# Reshaping a nanobody's interface with a HAD-IB family hydrolase

The surface this nanobody covers is built mostly from helices. Leucine and methionine side chains form a hydrophobic patch beside a serine, with charged residues around them and loops at the edge. The target is a HAD-IB family hydrolase from an Acidimicrobiaceae bacterium.

Target sequence: MHKRKVAVFDFDGTITKRDTFLPFLLSYGSGKIIRSAFKTALQRKEGNFRNTLKANALREIFAGYPIERFLNDGMAYAESLHNKFRKGTLDHIAGHKAQGHILVMVTASLASYTRPIGSLLGFDHVIGVELEAEAEFLTGEIKGNNVRGSEKARLLKEWLGEEQAEIWGYGNSRGDREMLAMADHQVWVS

Starting nanobody: EVQLVESGGGLVQPGGSLRLSCAASGFTFSFYIMSWVRQAPGKGLEWVADIRPDGSKKYYVDSVKGRFTISRDNAKKSLYLQMNSLRAEDTAVYYCARLLYEGDDYFLISHRGQGTLVTVSS

Folding the sequences together gives this model.
Amino acid sequence: MHKRKVAVFDFDGTITKRDTFLPFLLSYGSGKIIRSAFKTALQRKEGNFRNTLKANALREIFAGYPIERFLNDGMAYAESLHNKFRKGTLDHIAGHKAQGHILVMVTASLASYTRPIGSLLGFDHVIGVELEAEAEFLTGEIKGNNVRGSEKARLLKEWLGEEQAEIWGYGNSRGDREMLAMADHQVWVS
Amino acid sequence: EVQLVESGGGLVQPGGSLRLSCAASGFTFSFYIMSWVRQAPGKGLEWVADIRPDGSKKYYVDSVKGRFTISRDNAKKSLYLQMNSLRAEDTAVYYCARLLYEGDDYFLISHRGQGTLVTVSS
Repeated sequence: MHKRKVAVFDFDGTITKRDTFLPFLLSYGSGKIIRSAFKTALQRKEGNFRNTLKANALREIFAGYPIERFLNDGMAYAESLHNKFRKGTLDHIAGHKAQGHILVMVTASLASYTRPIGSLLGFDHVIGVELEAEAEFLTGEIKGNNVRGSEKARLLKEWLGEEQAEIWGYGNSRGDREMLAMADHQVWVS
Repeated sequence: EVQLVESGGGLVQPGGSLRLSCAASGFTFSFYIMSWVRQAPGKGLEWVADIRPDGSKKYYVDSVKGRFTISRDNAKKSLYLQMNSLRAEDTAVYYCARLLYEGDDYFLISHRGQGTLVTVSS
């Protein structure tokens, strides 16, 4: 009879009003984004162009970057975003929290700033993009796969495990299509 | 400037209780995961407990579970540790710490206070 009740939220455009990822990367200098775009164009023979662009941008900015500084940057950015959330989505989050539902965020943005926001909003888990580290420095590589499209759904399913769950899904774009298809209750945020 | 100031330590007999306090300033307290860590004589730092920004989730090391309670008052920018049923092995300097997420269950201490000594002895 009783099964888990899980509310799953995309971040950019769903919890936040607008994209947060590109502005974060641009804060390290637009020249690095421009170089990554050119590098991506030259490499375009295999794979998803958008994933390659993201990967190159992260390498350009974060290869050799100190982990503690990266985490501090993420926290500062998360703090700067606190007044940029959609009230409607915050009301949904509060409603699920009041009913004791499990709250999960699944995002293509960096966990370094989305996880602090998830903690602030009372989320039980945040699935976001992680970067590889070696010793005390980032390598610039994505840890695992880019969290986008079908990968969001795969990671959510992996986290849920074999136990059945009633799922509310909140998203705002085609990139959330596969994840929201897993939900018993779909909410498309506009 | 980030400041964390602990108080409430002292000498107590086994089975006794103490309440530690930490006054925080220089940062948006309600935004951070806060923690108590301790260092017994001649030992390294041991994580004791942490509490999520809104106070909704609390986590404890197994050795203190059921005896210690972490809490926070975001309006007063204060962190607390209620320690009951104290044992000799709880003797340590207790530090208030501000944490950064490194991963789901891994944290870095970004700042800590000077500490408050708790001695549990007959």

Residues are numbered sequentially along each chain, not by an antibody scheme. All structures and binding effects here are model predictions, and experiments might show something different. Each candidate is made from the parent sequence, meaning the best design so far, and is compared with it.

## CDR3 against the helices

The first candidate carries Y101->E. In the binder's CDR3, Y101 rests against target R115 and S119 and hydrogen bonds to the serine. Predicted binding is sharply reduced, and the parent sequence stays. The nanobody cannot be placed reliably, so there are no new contacts to read. A possible attraction to R115 seems a poor substitute for the ring's broad surface.

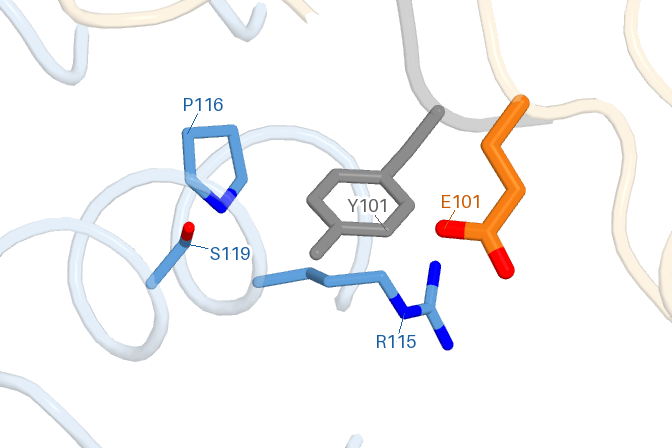
Y101->E, with the old side chain in gray, the new one in orange, and target R115, P116 and S119 in blue. Only one of the repeated predictions is pictured each time, with dashes for its possible hydrogen bonds; the text goes by what most predictions agree on, which may be fewer bonds.

Next, L100->F is paired with G103->Q. Binder L100 sits on target L71 and M75, while G103 only grazes target R115. The pair is computed to be strongly unfavorable and is dropped. No dependable binding arrangement emerges. Both replacements add bulk that the loop may not accommodate, but their effects cannot be separated.

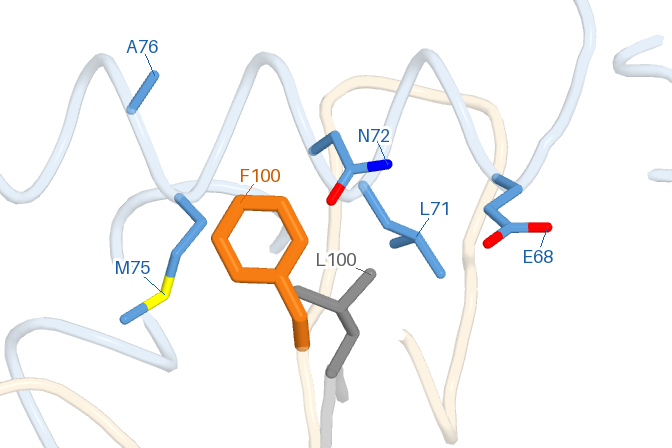
L100->F, overlaid on the earlier design's pose, near target E68, L71, N72 and M75.

G103->E changes only the glycine that brushes target R115. This is expected to hurt greatly and is not kept. The placement is again uncertain. Glycine takes little room and permits unusual backbone angles, and CDR3 may depend on either property.

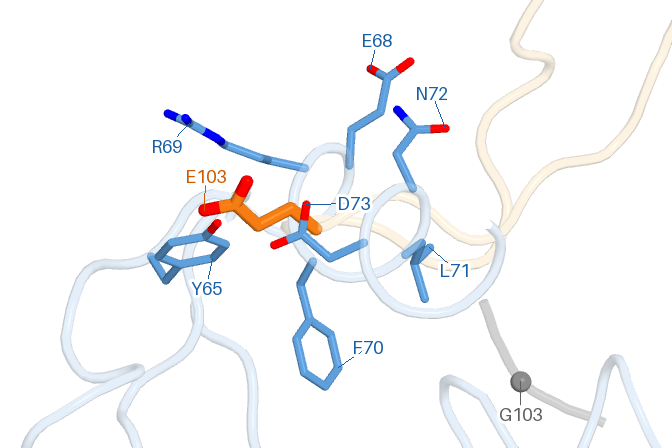
G103->E, overlaid on the earlier design's pose, with target residues including E68, L71 and N72.

D104->P replaces a binder aspartate that forms a salt bridge with target R115 and lies near the negatively charged target E130. Predicted binding is improved, and this candidate becomes the parent sequence. P104 leans against R115. Relief of charge repulsion, perhaps with a stiffer loop, apparently outweighs the lost salt bridge. A charged residue is best judged by all its neighbors.

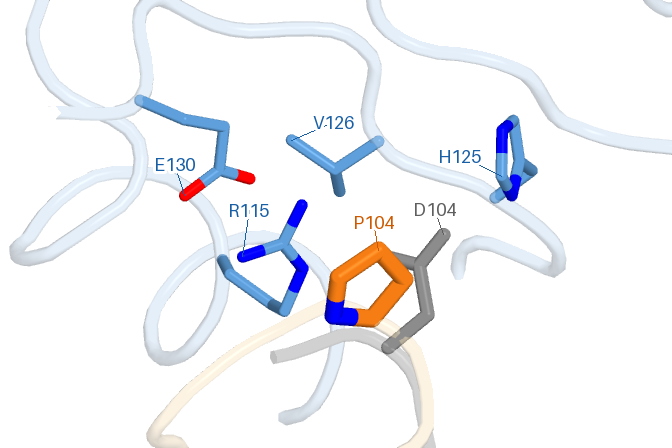
D104->P among target R115, H125, V126 and E130.

In this parent, binder Y101 touches target R115, P116 and S119 and retains its hydrogen bond. The replacement Y101->R is computed to be unfavorable, so tyrosine stays. R101 still contacts R115 but brings two positive charges together, and binder P104 loses its own contact with R115. Repulsion and the missing ring probably both contribute.

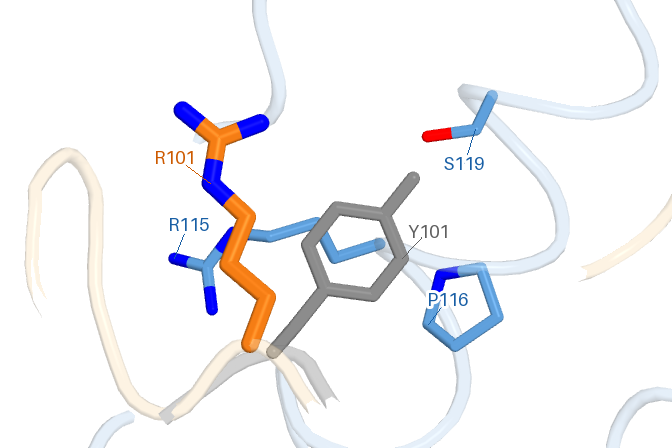
Y101->R beside target R115, P116 and S119.

The next candidate combines T28->S, Y101->F and E102->L. In CDR1, T28 touches and hydrogen bonds to target E79. Binder Y101 covers target R115, P116 and S119, and binder E102 lies against target L71. Together the replacements are expected to help, and all three enter the parent sequence.

S28 keeps the bond to E79, F101 covers the same residues without the hydrogen bond, and L102 meets L71. Binder P53 also picks up a contact with target L120. Leucine plausibly suits a hydrophobic neighbor better than glutamate does, though no single replacement can claim the gain.

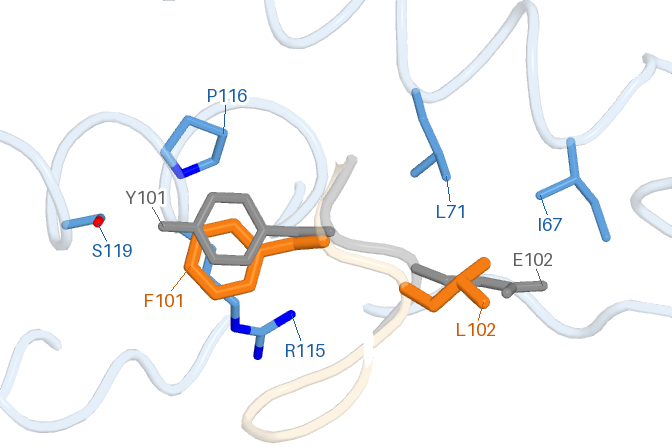
Y101->F and E102->L with target I67, L71, R115, P116 and S119.

## CDR2 and the outer part of CDR3

R52->N shortens a CDR2 side chain that makes only glancing contact with target S119. Predicted binding is greatly reduced, and the parent sequence is retained. N52 hardly reaches the serine either, but other contacts shift. Binder F101 leaves target R115, P116 and S119, while binder I33 meets S119. Binder L102 reaches target I67 and makes a backbone hydrogen bond to R115. Position 52 may therefore help hold CDR3 in place, and the new contacts do not appear to compensate for the displaced ring.

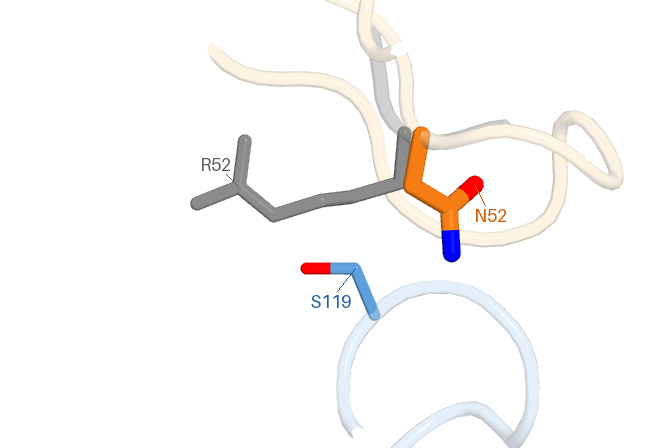
R52->N next to target S119.

Y106->S removes a CDR3 ring that has no consistent contact with the target. The replacement is computed to be favorable and is carried forward. S106 has no lasting contact either, so the contacts do not explain the gain.

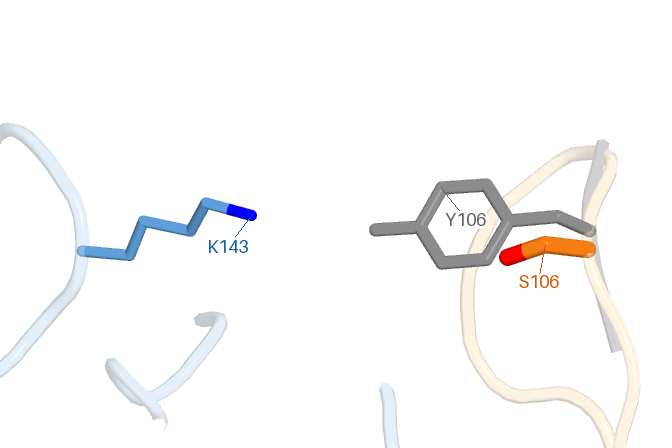
Y106->S shown with target K143.

R52->H comes together with D105->H. Binder R52 skims target S119, and binder D105 has no regular partner on the target. Predicted binding is improved, making this the new parent sequence. H52 hydrogen bonds to S119, whereas H105 finds no stable partner. The new bond is a plausible cause, although this candidate alone cannot divide the credit.

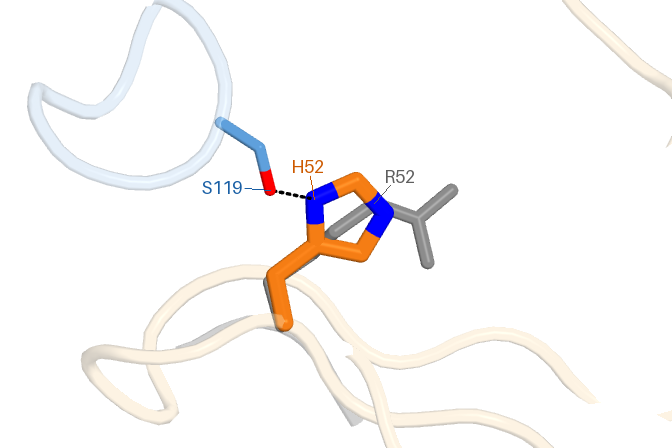
R52->H next to target S119.

## CDR1 and the rim of the site

F31->Y adds a hydroxyl to a CDR1 ring that, in this parent, lies against target E79 and H82. It is expected to hurt badly, and phenylalanine stays. Y31 keeps both contacts and also reaches target L120, while binder Y32 gains a hydrogen bond to E79. These contacts do not account for the loss. Partly burying the hydroxyl could be costly, and extra contacts need not mean tighter predicted binding.

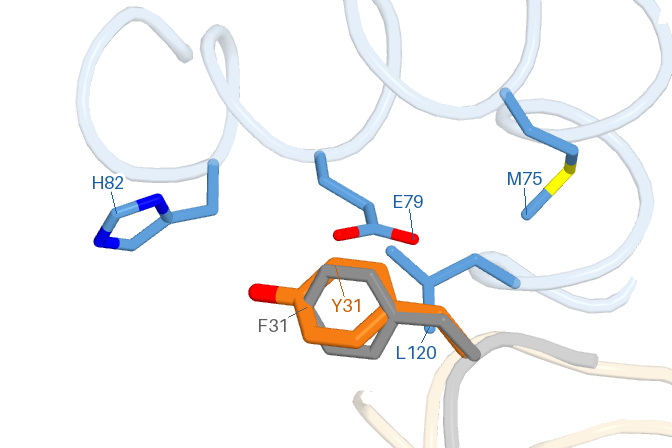
F31->Y among target M75, E79, H82 and L120.

P104->Y exchanges the binder proline resting on target R115 for a large aromatic residue. Predicted binding is reduced, so the parent sequence keeps proline. Y104 instead touches and hydrogen bonds to target H125, and binder L108 loses contact with target L71. Reaching this new partner may draw CDR3 away from a better position.

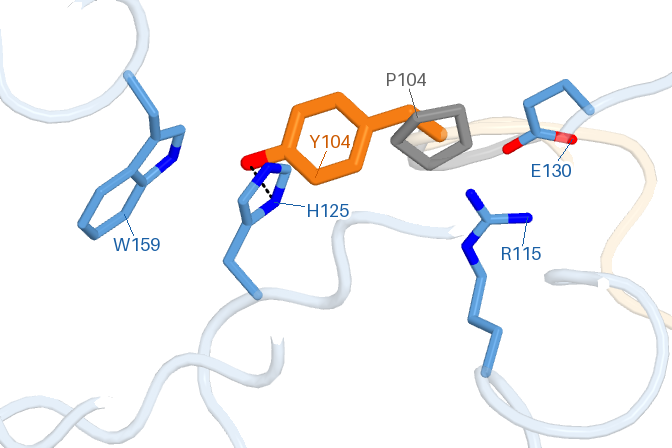
P104->Y with target R115, H125, E130 and W159.

## The hydrophobic center

Another candidate joins R98->T with F101->L. Binder R98 lightly brushes target N72, while F101 spans target R115, P116 and S119. The combination is computed to be highly unfavorable and is discarded. The model finds no trustworthy placement. Leucine may fail to reproduce the flat ring, or R98 may support the base of CDR3, and either could explain the result.

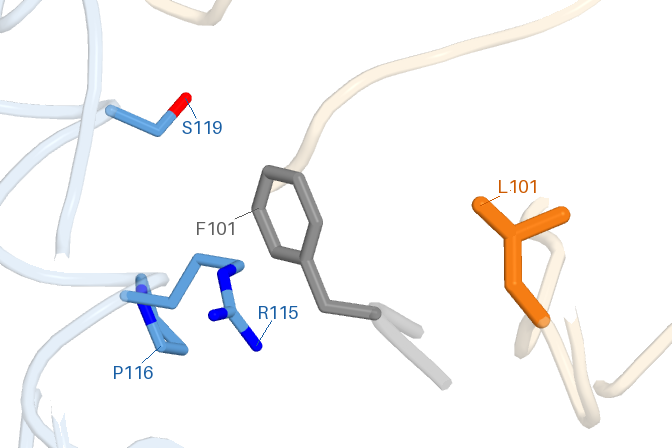
F101->L, overlaid on the earlier design's pose, beside target R115, P116 and S119.

P53->V and L100->P alter two binder loops at once. P53 nestles against target S119 and L120, and L100 against target L71 and M75. Predicted binding is severely reduced, and neither replacement is kept. The complex is too uncertain to show new contacts. Removing one proline and introducing another could reshape both loops, but the responsible change is unknown.

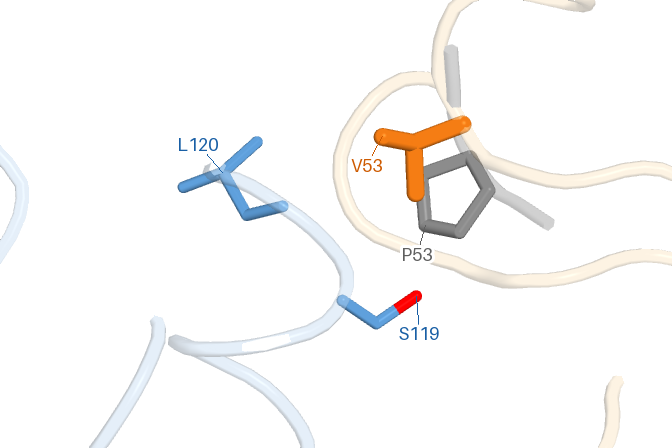
P53->V beside target S119 and L120.

## Polar partners around the center

L108->Y replaces a CDR3 leucine that touches target E68 and L71. This is expected to hurt, and the parent sequence stands. Y108 contacts E68 and hydrogen bonds to it but no longer meets L71. A polar bond that competes with water probably does not repay the lost hydrophobic contact.

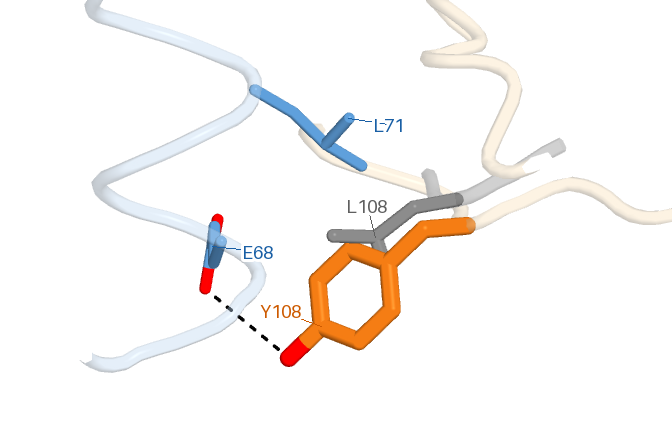
L108->Y near target E68 and L71.

K57->R is tested with P104->E. In CDR2, K57 lies along target D124 and forms a salt bridge with it, while binder P104 touches target R115. The pair is computed to be unfavorable and is set aside. R57 trades the salt bridge for a hydrogen bond to the backbone of target F123, and E104 moves to target H125. Either lost contact could matter. Conserving a charge does not guarantee conserving its salt bridge.

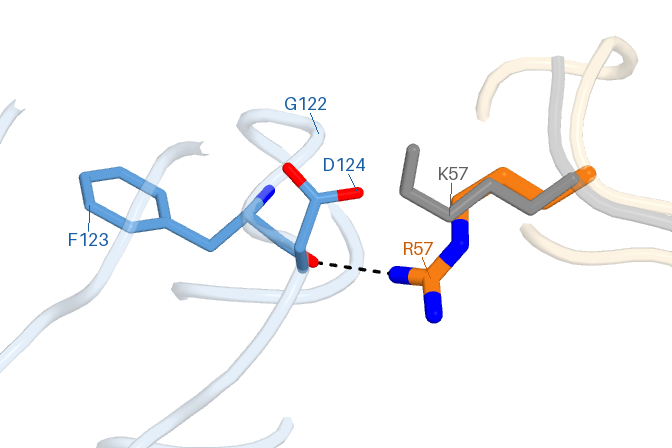
K57->R with target G122, F123 and D124.

H52->R restores the original arginine where the binder's histidine hydrogen bonds to target S119. Predicted binding is reduced, so histidine remains. R52 once more only grazes the serine. Because binder H105 is left in place, this reversal isolates position 52 and supports a contribution from H52 itself, probably through its hydrogen bond.

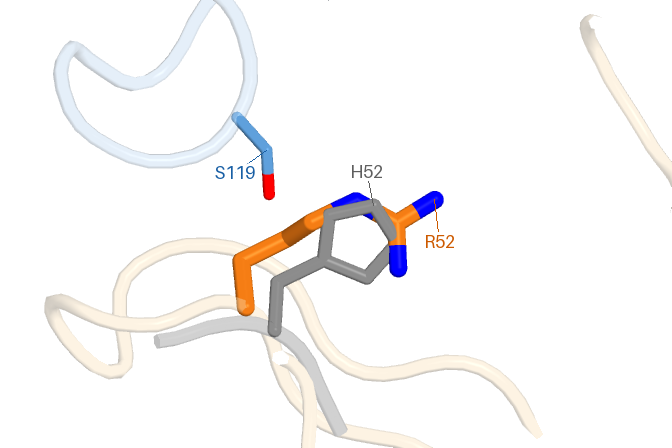
H52->R next to target S119.

## The whole interface

The best design carries T28->S, R52->H, Y101->F, E102->L, D104->P, D105->H and Y106->S. Its predicted binding is greatly improved over the start, and its interface is modelled with confidence.

Final nanobody: EVQLVESGGGLVQPGGSLRLSCAASGFSFSFYIMSWVRQAPGKGLEWVADIHPDGSKKYYVDSVKGRFTISRDNAKKSLYLQMNSLRAEDTAVYYCARLLFLGPHSFLISHRGQGTLVTVSS

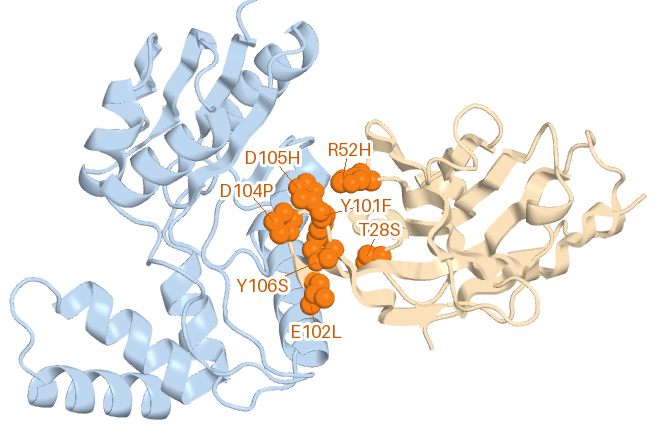
The final complex, with the target in pale blue, the binder in pale orange and side chains that differ from the start as orange spheres.

Against this target, the predictions favor hydrophobic contact with the helices. In CDR3, that means leucine at 100 for target L71 and M75, leucine at 108 for target E68 and L71, an aromatic ring at 101 across target R115, P116 and S119, and proline at 104 against R115. In CDR1, F31 meets target E79 and H82, and Y32 covers target M75. CDR2 places P53 on target S119 and L120 and supplies the polar links: a hydrogen bond from H52 to S119, and salt bridges from D54 to target K97 and from K57 to target D124. The evidence is weaker for binder P53, K57 and L100, which change only in pairs, and for Y32 and D54, which are never varied.

On the binder, the predictions disfavor either charge at 101, glutamate in place of G103, asparagine at 52, and tyrosine at 31, 104 or 108. They favor a new hydrogen bond when the surrounding contacts survive, as with H52, over one that costs contact with target L71 or the ring's place over R115, P116 and S119.